# Variants of a minibinder against dephospho-CoA kinase

The target is dephospho-CoA kinase: MISLQSFGKKPFKIALIGKTRSGKDSVAEILYELGFPIQRIAFGDAMKEMFHLANPNVPRSPKPIQEYIRYGTAMREKDPEVFVRPTMSKLWFEQALDKGNDRTRSYVFTDVRQPNELEAVKEAGFKIVRVFAAEEVRVARMLANGESVSKEILEAHTEKYMDDYQEDYLLVNNWARDELRRQVVELVYKLIEEEG

The starting minibinder, which serves as the first template, is: MKLKLTSEEIIKIFEKMIEAYENKDPKAEIELGGERYVFEKKTGKLFVIDKDGNVKEITDEFFVQIEFYAPELLELFKKLAEAIASR

The predicted pose of the binder on its target:
Amino acid sequence: MISLQSFGKKPFKIALIGKTRSGKDSVAEILYELGFPIQRIAFGDAMKEMFHLANPNVPRSPKPIQEYIRYGTAMREKDPEVFVRPTMSKLWFEQALDKGNDRTRSYVFTDVRQPNELEAVKEAGFKIVRVFAAEEVRVARMLANGESVSKEILEAHTEKYMDDYQEDYLLVNNWARDELRRQVVELVYKLIEEEG
Amino acid sequence: MKLKLTSEEIIKIFEKMIEAYENKDPKAEIELGGERYVFEKKTGKLFVIDKDGNVKEITDEFFVQIEFYAPELLELFKKLAEAIASR
Repeated sequence: MISLQSFGKKPFKIALIGKTRSGKDSVAEILYELGFPIQRIAFGDAMKEMFHLANPNVPRSPKPIQEYIRYGTAMREKDPEVFVRPTMSKLWFEQALDKGNDRTRSYVFTDVRQPNELEAVKEAGFKIVRVFAAEEVRVARMLANGESVSKEILEAHTEKYMDDYQEDYLLVNNWARDELRRQVVELVYKLIEEEG
Repeated sequence: MKLKLTSEEIIKIFEKMIEAYENKDPKAEIELGGERYVFEKKTGKLFVIDKDGNVKEITDEFFVQIEFYAPELLELFKKLAEAIASR
């Protein structure tokens, strides 16, 4: 196996899917800690920016989670592509910057949750990585964070299309962070071999 | 400090970005409505600076507004990308 430090700048493009508290953000953090030049992209960021432009009196902290959910739902009902278009434009711009600055970065979508988001990232050449964690592990993480836990929260808004989608790669995050890190290292080797 | 931009303001900011790449300047700067906008080529970040010197990064707000408030700017955005890529 080739050392990650000697190949830690090889680019890859992945999109993370998975349920609440499965550890998707931890995957991106681990990739960054391994020394990869990572650009994270999130469809939710477009939603949050639009929300706060329309609602300038609502502070960003504490995070207005319920207002974000209501806003995002209402906007998608009017226009399902409303957050996809600006998010993919940001991806395109970041890639143009890479070319113009003679730099290579890896790209990670951290919050693909809708079928049209999945279609967009696939069309842009991203590999789909499912981050799985067992329900009891996700419950324990919610409780450790002081979050409410209910059957409705655990099953909220997950669509059958996303749950049944055949991912390109699977990460299982049922254990300590070091085990997830080990799996992420293995994933990177697979991704690099595909490119190379 | 102003976060919502008109189509005219977005056009002017894009034109300055293109000029910075064409002239090989490290950043683009323009004053609009009493506030100063600064785009750093190397980072791709856009900042607004008010008259008191308070600085805020508005990169994400800017790109969201392009899609909703100024869709006619797509061709200028493609020209910016061409200028960036030719570096």

All structures and binding outcomes described here are computed rather than measured.

## The binder's second helix and a neighbouring loop

The first mutant carries F68M in the binder's second helix, where the phenylalanine rests against target M50. With this replacement applied, binding is predicted to be maintained, and the template is kept. The methionine finds no steady partner, and binder E61 loses its contacts with target E49 and R60, so these interactions appear dispensable here.

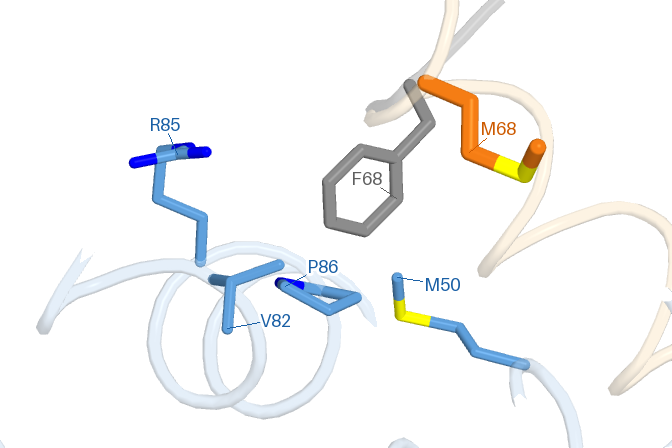
Binder F68M is shown near target M50, V82, R85 and P86, with the old side chain gray, the new one orange and target residues blue. In every panel, a dashed line is a polar contact in that particular model; the description keeps to bonds found in a majority of the models.

D60H replaces an aspartate in the same helix that forms a salt bridge with target K90 while lying against the like-charged target E49. Grafting it onto the template loosens the modelled grip. The mutant has no reliable pose, but a plausible cause is that a mostly neutral histidine cannot sustain the charge pair.

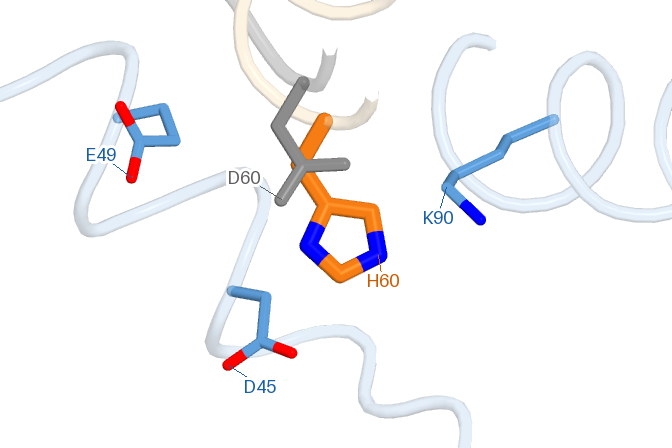
Binder D60H is shown with target D45, E49 and K90.

F63I exchanges a second-helix ring that lies on target F93 for a branched aliphatic side chain. In predicted standing, the mutant roughly matches the template and is not retained. The isoleucine meets target K90 instead, and binder V64 gains target P86, which may offset the lost aromatic contact.

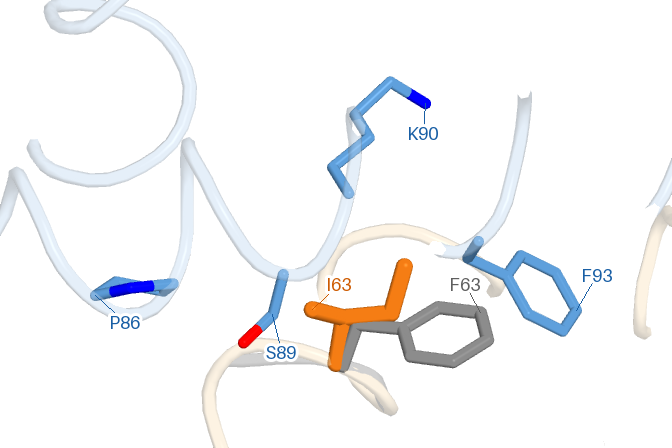
Binder F63I is shown with target P86, S89, K90 and F93.

K42E reverses the charge of a binder loop residue whose backbone hydrogen-bonds to target N101 and R103. The prediction is for essentially unchanged binding. The same bonds persist, presumably because they depend on the main chain and little on the side chain.

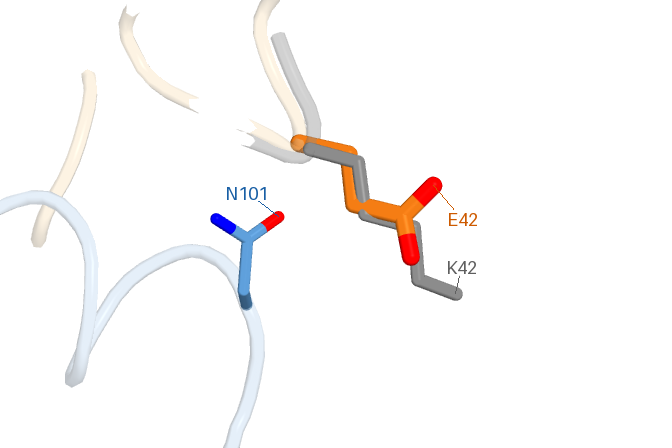
Binder K42E is shown with target N101.

## The aromatic patch at target W92 and F93

A81V enlarges a residue of the binder's third helix that touches target W92. Following this replacement, the target is expected to be bound far better, and the mutant becomes the template. The valine reaches both target W92 and F93, although binder L80 leaves target F93 and binder K42 loses its bond to target R103. Its added methyl groups probably fill space beside the rings that alanine leaves empty.

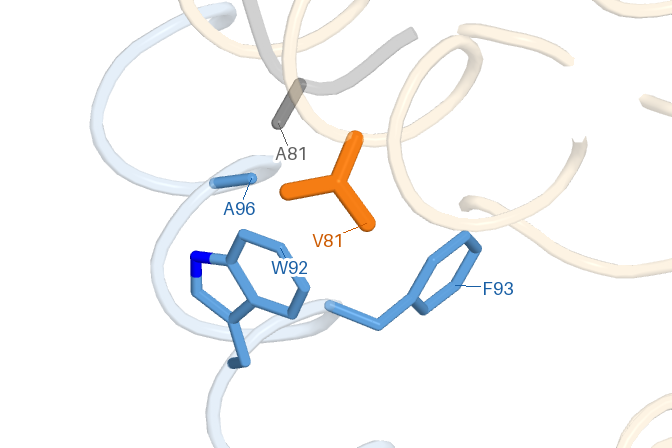
Binder A81V is shown with target W92, F93 and A96.

F63I is next made on the V81 template, where binder F63 still lies on target F93. With it applied, predicted binding is reduced. The isoleucine touches target P86, S89, K90 and F93, but among other shifts, binder E67 trades its salt bridge with target R85 for a hydrogen bond to target S89, and binder F68 leaves target L53. These rearrangements may explain why a replacement tolerated earlier carries a cost in this background.

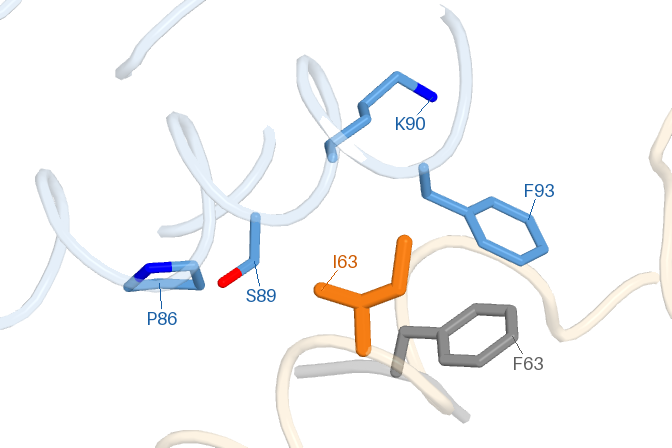
Binder F63I is shown among target P86, S89, K90 and F93.

V81W puts an indole where the binder's valine meets target W92 and F93. Grafted onto the template, it greatly loosens the predicted grip. No dependable pose emerges, and the likeliest reading is that tryptophan is too bulky for the space beside the target's rings.

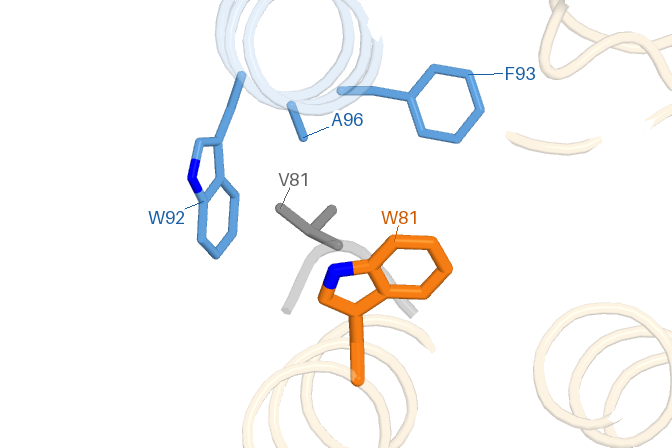
Binder V81W, laid onto the earlier design's pose, is shown with target W92, F93 and A96.

## The helical face from target M50 to F93

E67I removes a second-helix glutamate that lies against target M50, R85 and P86 and forms a salt bridge with the arginine. In computed standing, the mutant underperforms the template. The isoleucine still touches target R85 and P86, but nonpolar packing apparently cannot make up for the charge pair and the contact with target M50.

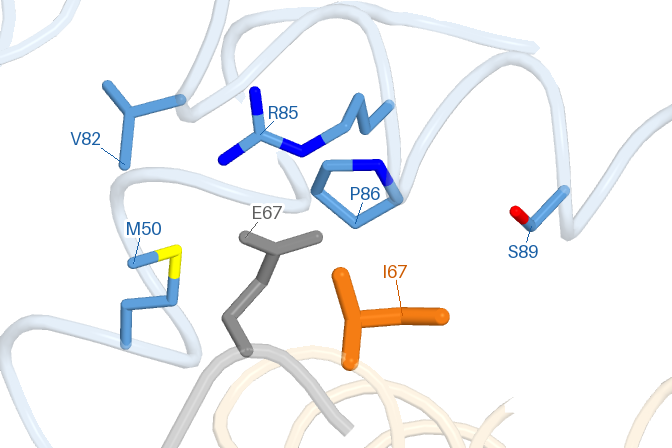
Binder E67I is shown with target M50, V82, R85, P86 and S89.

E67T replaces the same salt-bridging glutamate with a small polar residue. The prediction is weaker binding. Threonine also keeps target R85 and P86 without the bridge, while binder F77 and V81 lose target F93. Both replacements suggest that the charge matters, although both are also β-branched, which may suit this helical position less well.

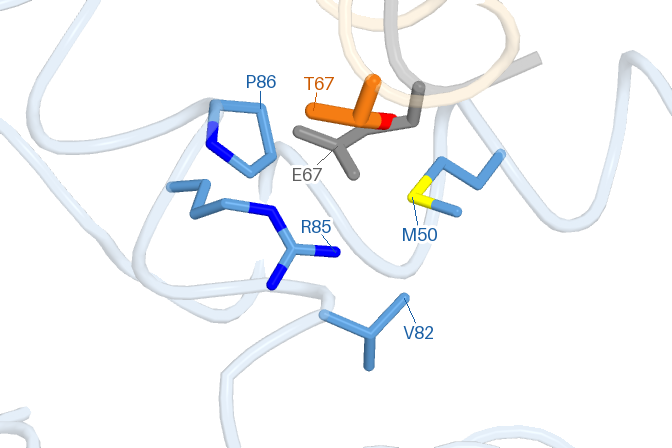
Binder E67T is shown with target M50, V82, R85 and P86.

F68Y adds a hydroxyl to the binder ring, which in this template rests on target L53. Following the replacement, the target is expected to be bound about as well as before, and the template stands. The tyrosine contacts target M50 and L53 and hydrogen-bonds to the backbone of the former. The new bond may only repay the cost of taking the hydroxyl out of water.

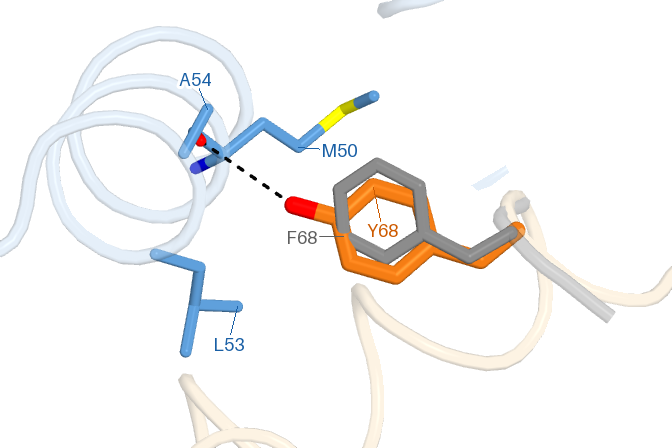
Binder F68Y is shown with target M50, L53 and A54.

V81M substitutes a long, flexible side chain for the binder valine that sits on target W92 and F93. With it applied, modelled binding is sharply reduced. As with tryptophan, the binder cannot be placed with confidence. The position seems to have a narrow size preference, with alanine too small and methionine already too long.

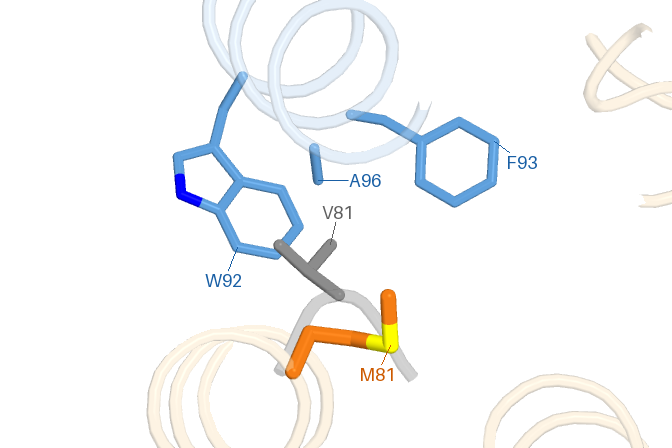
Binder V81M is shown with target W92, F93 and A96.

## The target helix from F93 to N101

R87K alters the binder's last residue, which lies against target G100 and hydrogen-bonds to its backbone. Grafting in the lysine leaves the predicted grip about the same. It only grazes that glycine and makes no such bond, suggesting that this terminal contact contributes little.

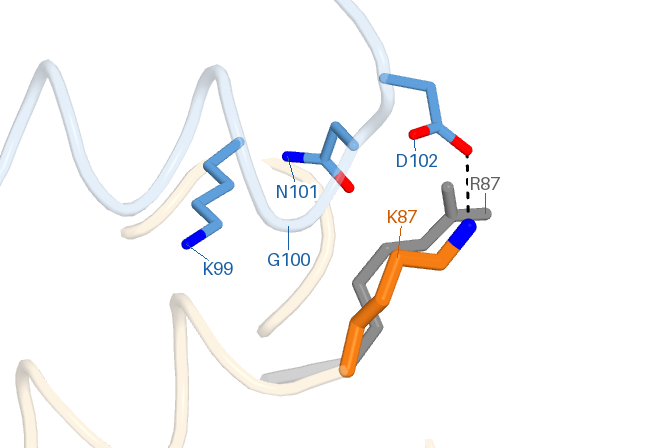
Binder R87K is shown with target K99, G100, N101 and D102.

F63N places a small amide where the binder's ring meets target F93. In predicted standing, this mutant falls far below the template. Its pose is uncertain, so no new contacts can be assigned. Given the milder effects of isoleucine, the position probably needs nonpolar bulk, with an aromatic ring serving best in this background.

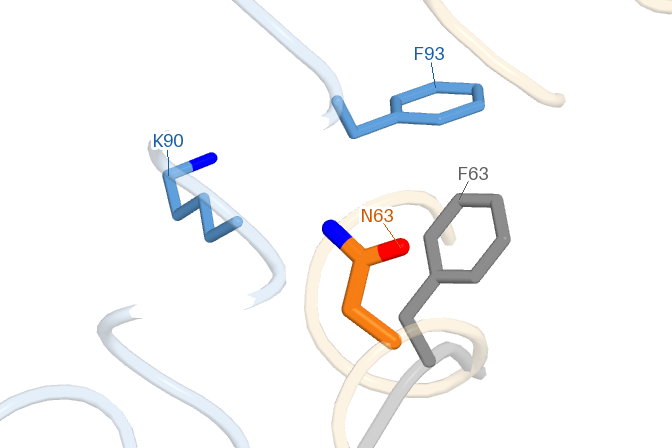
Binder F63N is shown with target K90 and F93.

K41W changes a binder loop lysine that only brushes target L97 and N101. The prediction is much weaker binding. The tryptophan settles on target L97 and binder K42 regains its bond to target R103, while binder V64 and F68 lose target E49 and L53, respectively. The bulky ring may shift the binder, though the contacts do not readily explain so large a loss.

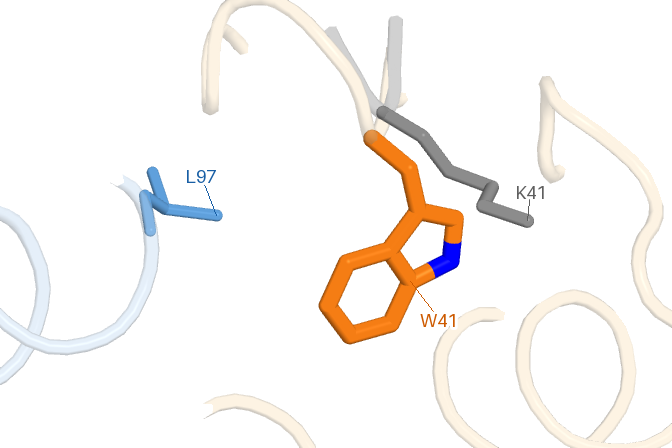
Binder K41W is shown with target L97.

## The surfaces around target E49, L53 and F93

E61S removes a second-helix glutamate that presses against target E49, another acid. Following this replacement, the target is expected to be bound better, and the mutant, carrying both S61 and V81, becomes the template. The serine lies against target L53. Relief of charge repulsion is the likely reason, since in the preceding template the glutamate has no salt bridge to compensate.

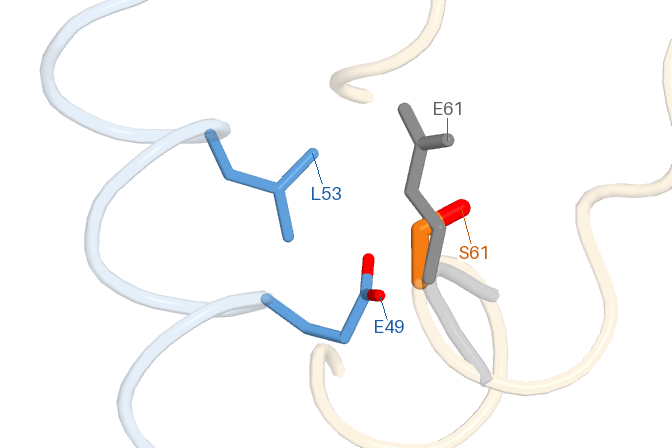
Binder E61S is shown with target E49 and L53.

F68N exchanges the binder ring on target L53 for a short polar side chain. With it applied, computed binding is reduced. The asparagine hydrogen-bonds to target R85, while binder E67 loses its packing against that arginine and binder V81 leaves target F93. Since methionine and tyrosine are tolerated in earlier templates, a large, mostly nonpolar side chain seems to matter more here than any particular contact.

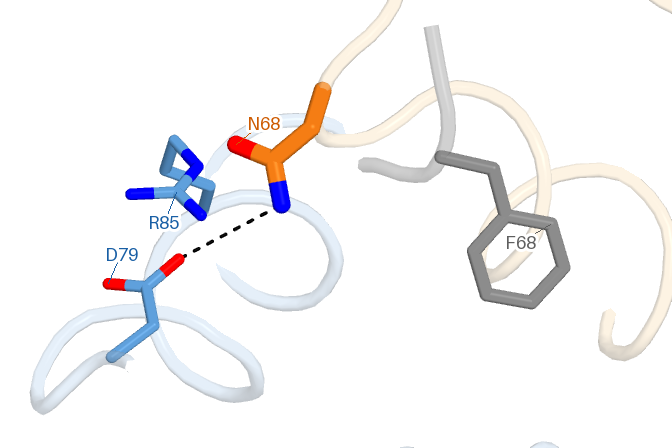
Binder F68N is shown with target D79 and R85, with the old binder laid onto the new pose.

F39Y adds a hydroxyl to a ring in the binder's second strand that touches target F93. Grafting it onto the template leaves the modelled grip essentially unchanged, and phenylalanine is kept. The tyrosine only skims target F93 and L97, and binder V81 also loses target F93. The contacts do not explain why this looser packing is tolerated.

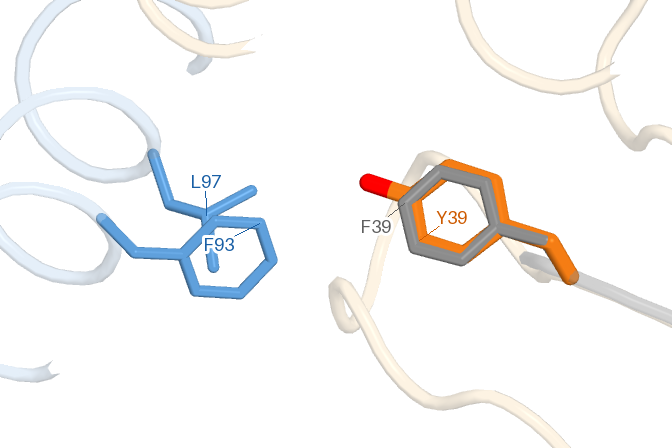
Binder F39Y is shown with target F93 and L97.

D60Y puts an aromatic ring in place of the binder aspartate that pairs with target K90 beside target E49. In predicted standing, the mutant underperforms the template. The tyrosine spreads across target D45, A46, E49 and K90, but the salt bridge is gone and binder V81 loses target F93. Together with D60H, this suggests that the charge pair is worth more than broader packing or relief from the nearby acid.

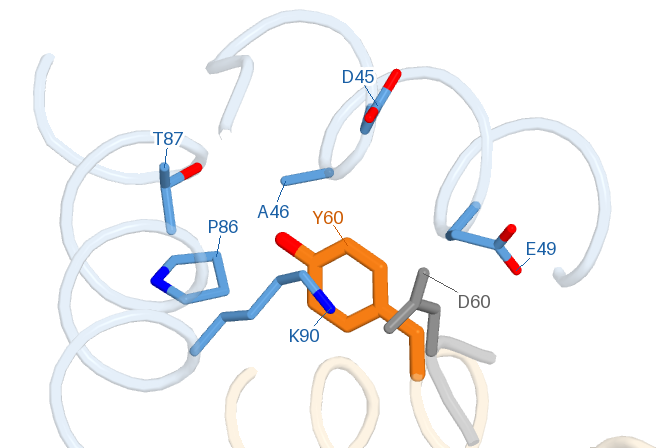
Binder D60Y is shown with target D45, A46, E49, P86, T87 and K90.

## The interface as a whole

The highest-ranked design carries A81V and E61S, has a confidently modelled interface, and is predicted to bind far better than the starting design.

Its sequence is: MKLKLTSEEIIKIFEKMIEAYENKDPKAEIELGGERYVFEKKTGKLFVIDKDGNVKEITDSFFVQIEFYAPELLELFKKLVEAIASR

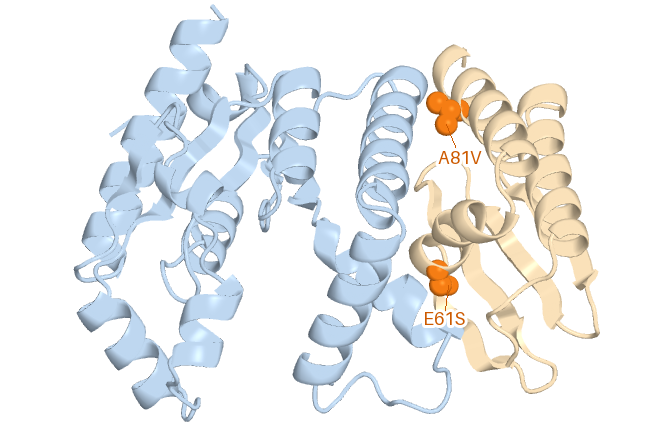
The final complex is shown with the target pale blue, the binder pale orange and the side chains introduced by E61S and A81V as orange spheres.

The predictions favor a binder that surrounds target W92 and F93 with closely fitted nonpolar side chains, supplied here by binder F39, F63, F77, V81 and I84. Binder position 81 does best with the compact valine, far ahead of alanine, methionine or tryptophan. Position 63 favors phenylalanine once that valine is present, and position 68, near target M50 and L53, accepts several large, mostly nonpolar residues. Asparagine is disfavored at both 63 and 68.

Around this core, the predictions favor acids that have a positive partner, as binder D60 has in target K90 and binder E67 in target R85. At binder position 61, beside target E49, a small neutral residue is preferred. Binder positions 39, 42 and 87 tolerate the replacements examined. The changes to avoid are those that overfill binder position 81, put tryptophan at binder position 41, or give up either salt bridge, even in return for more extensive packing.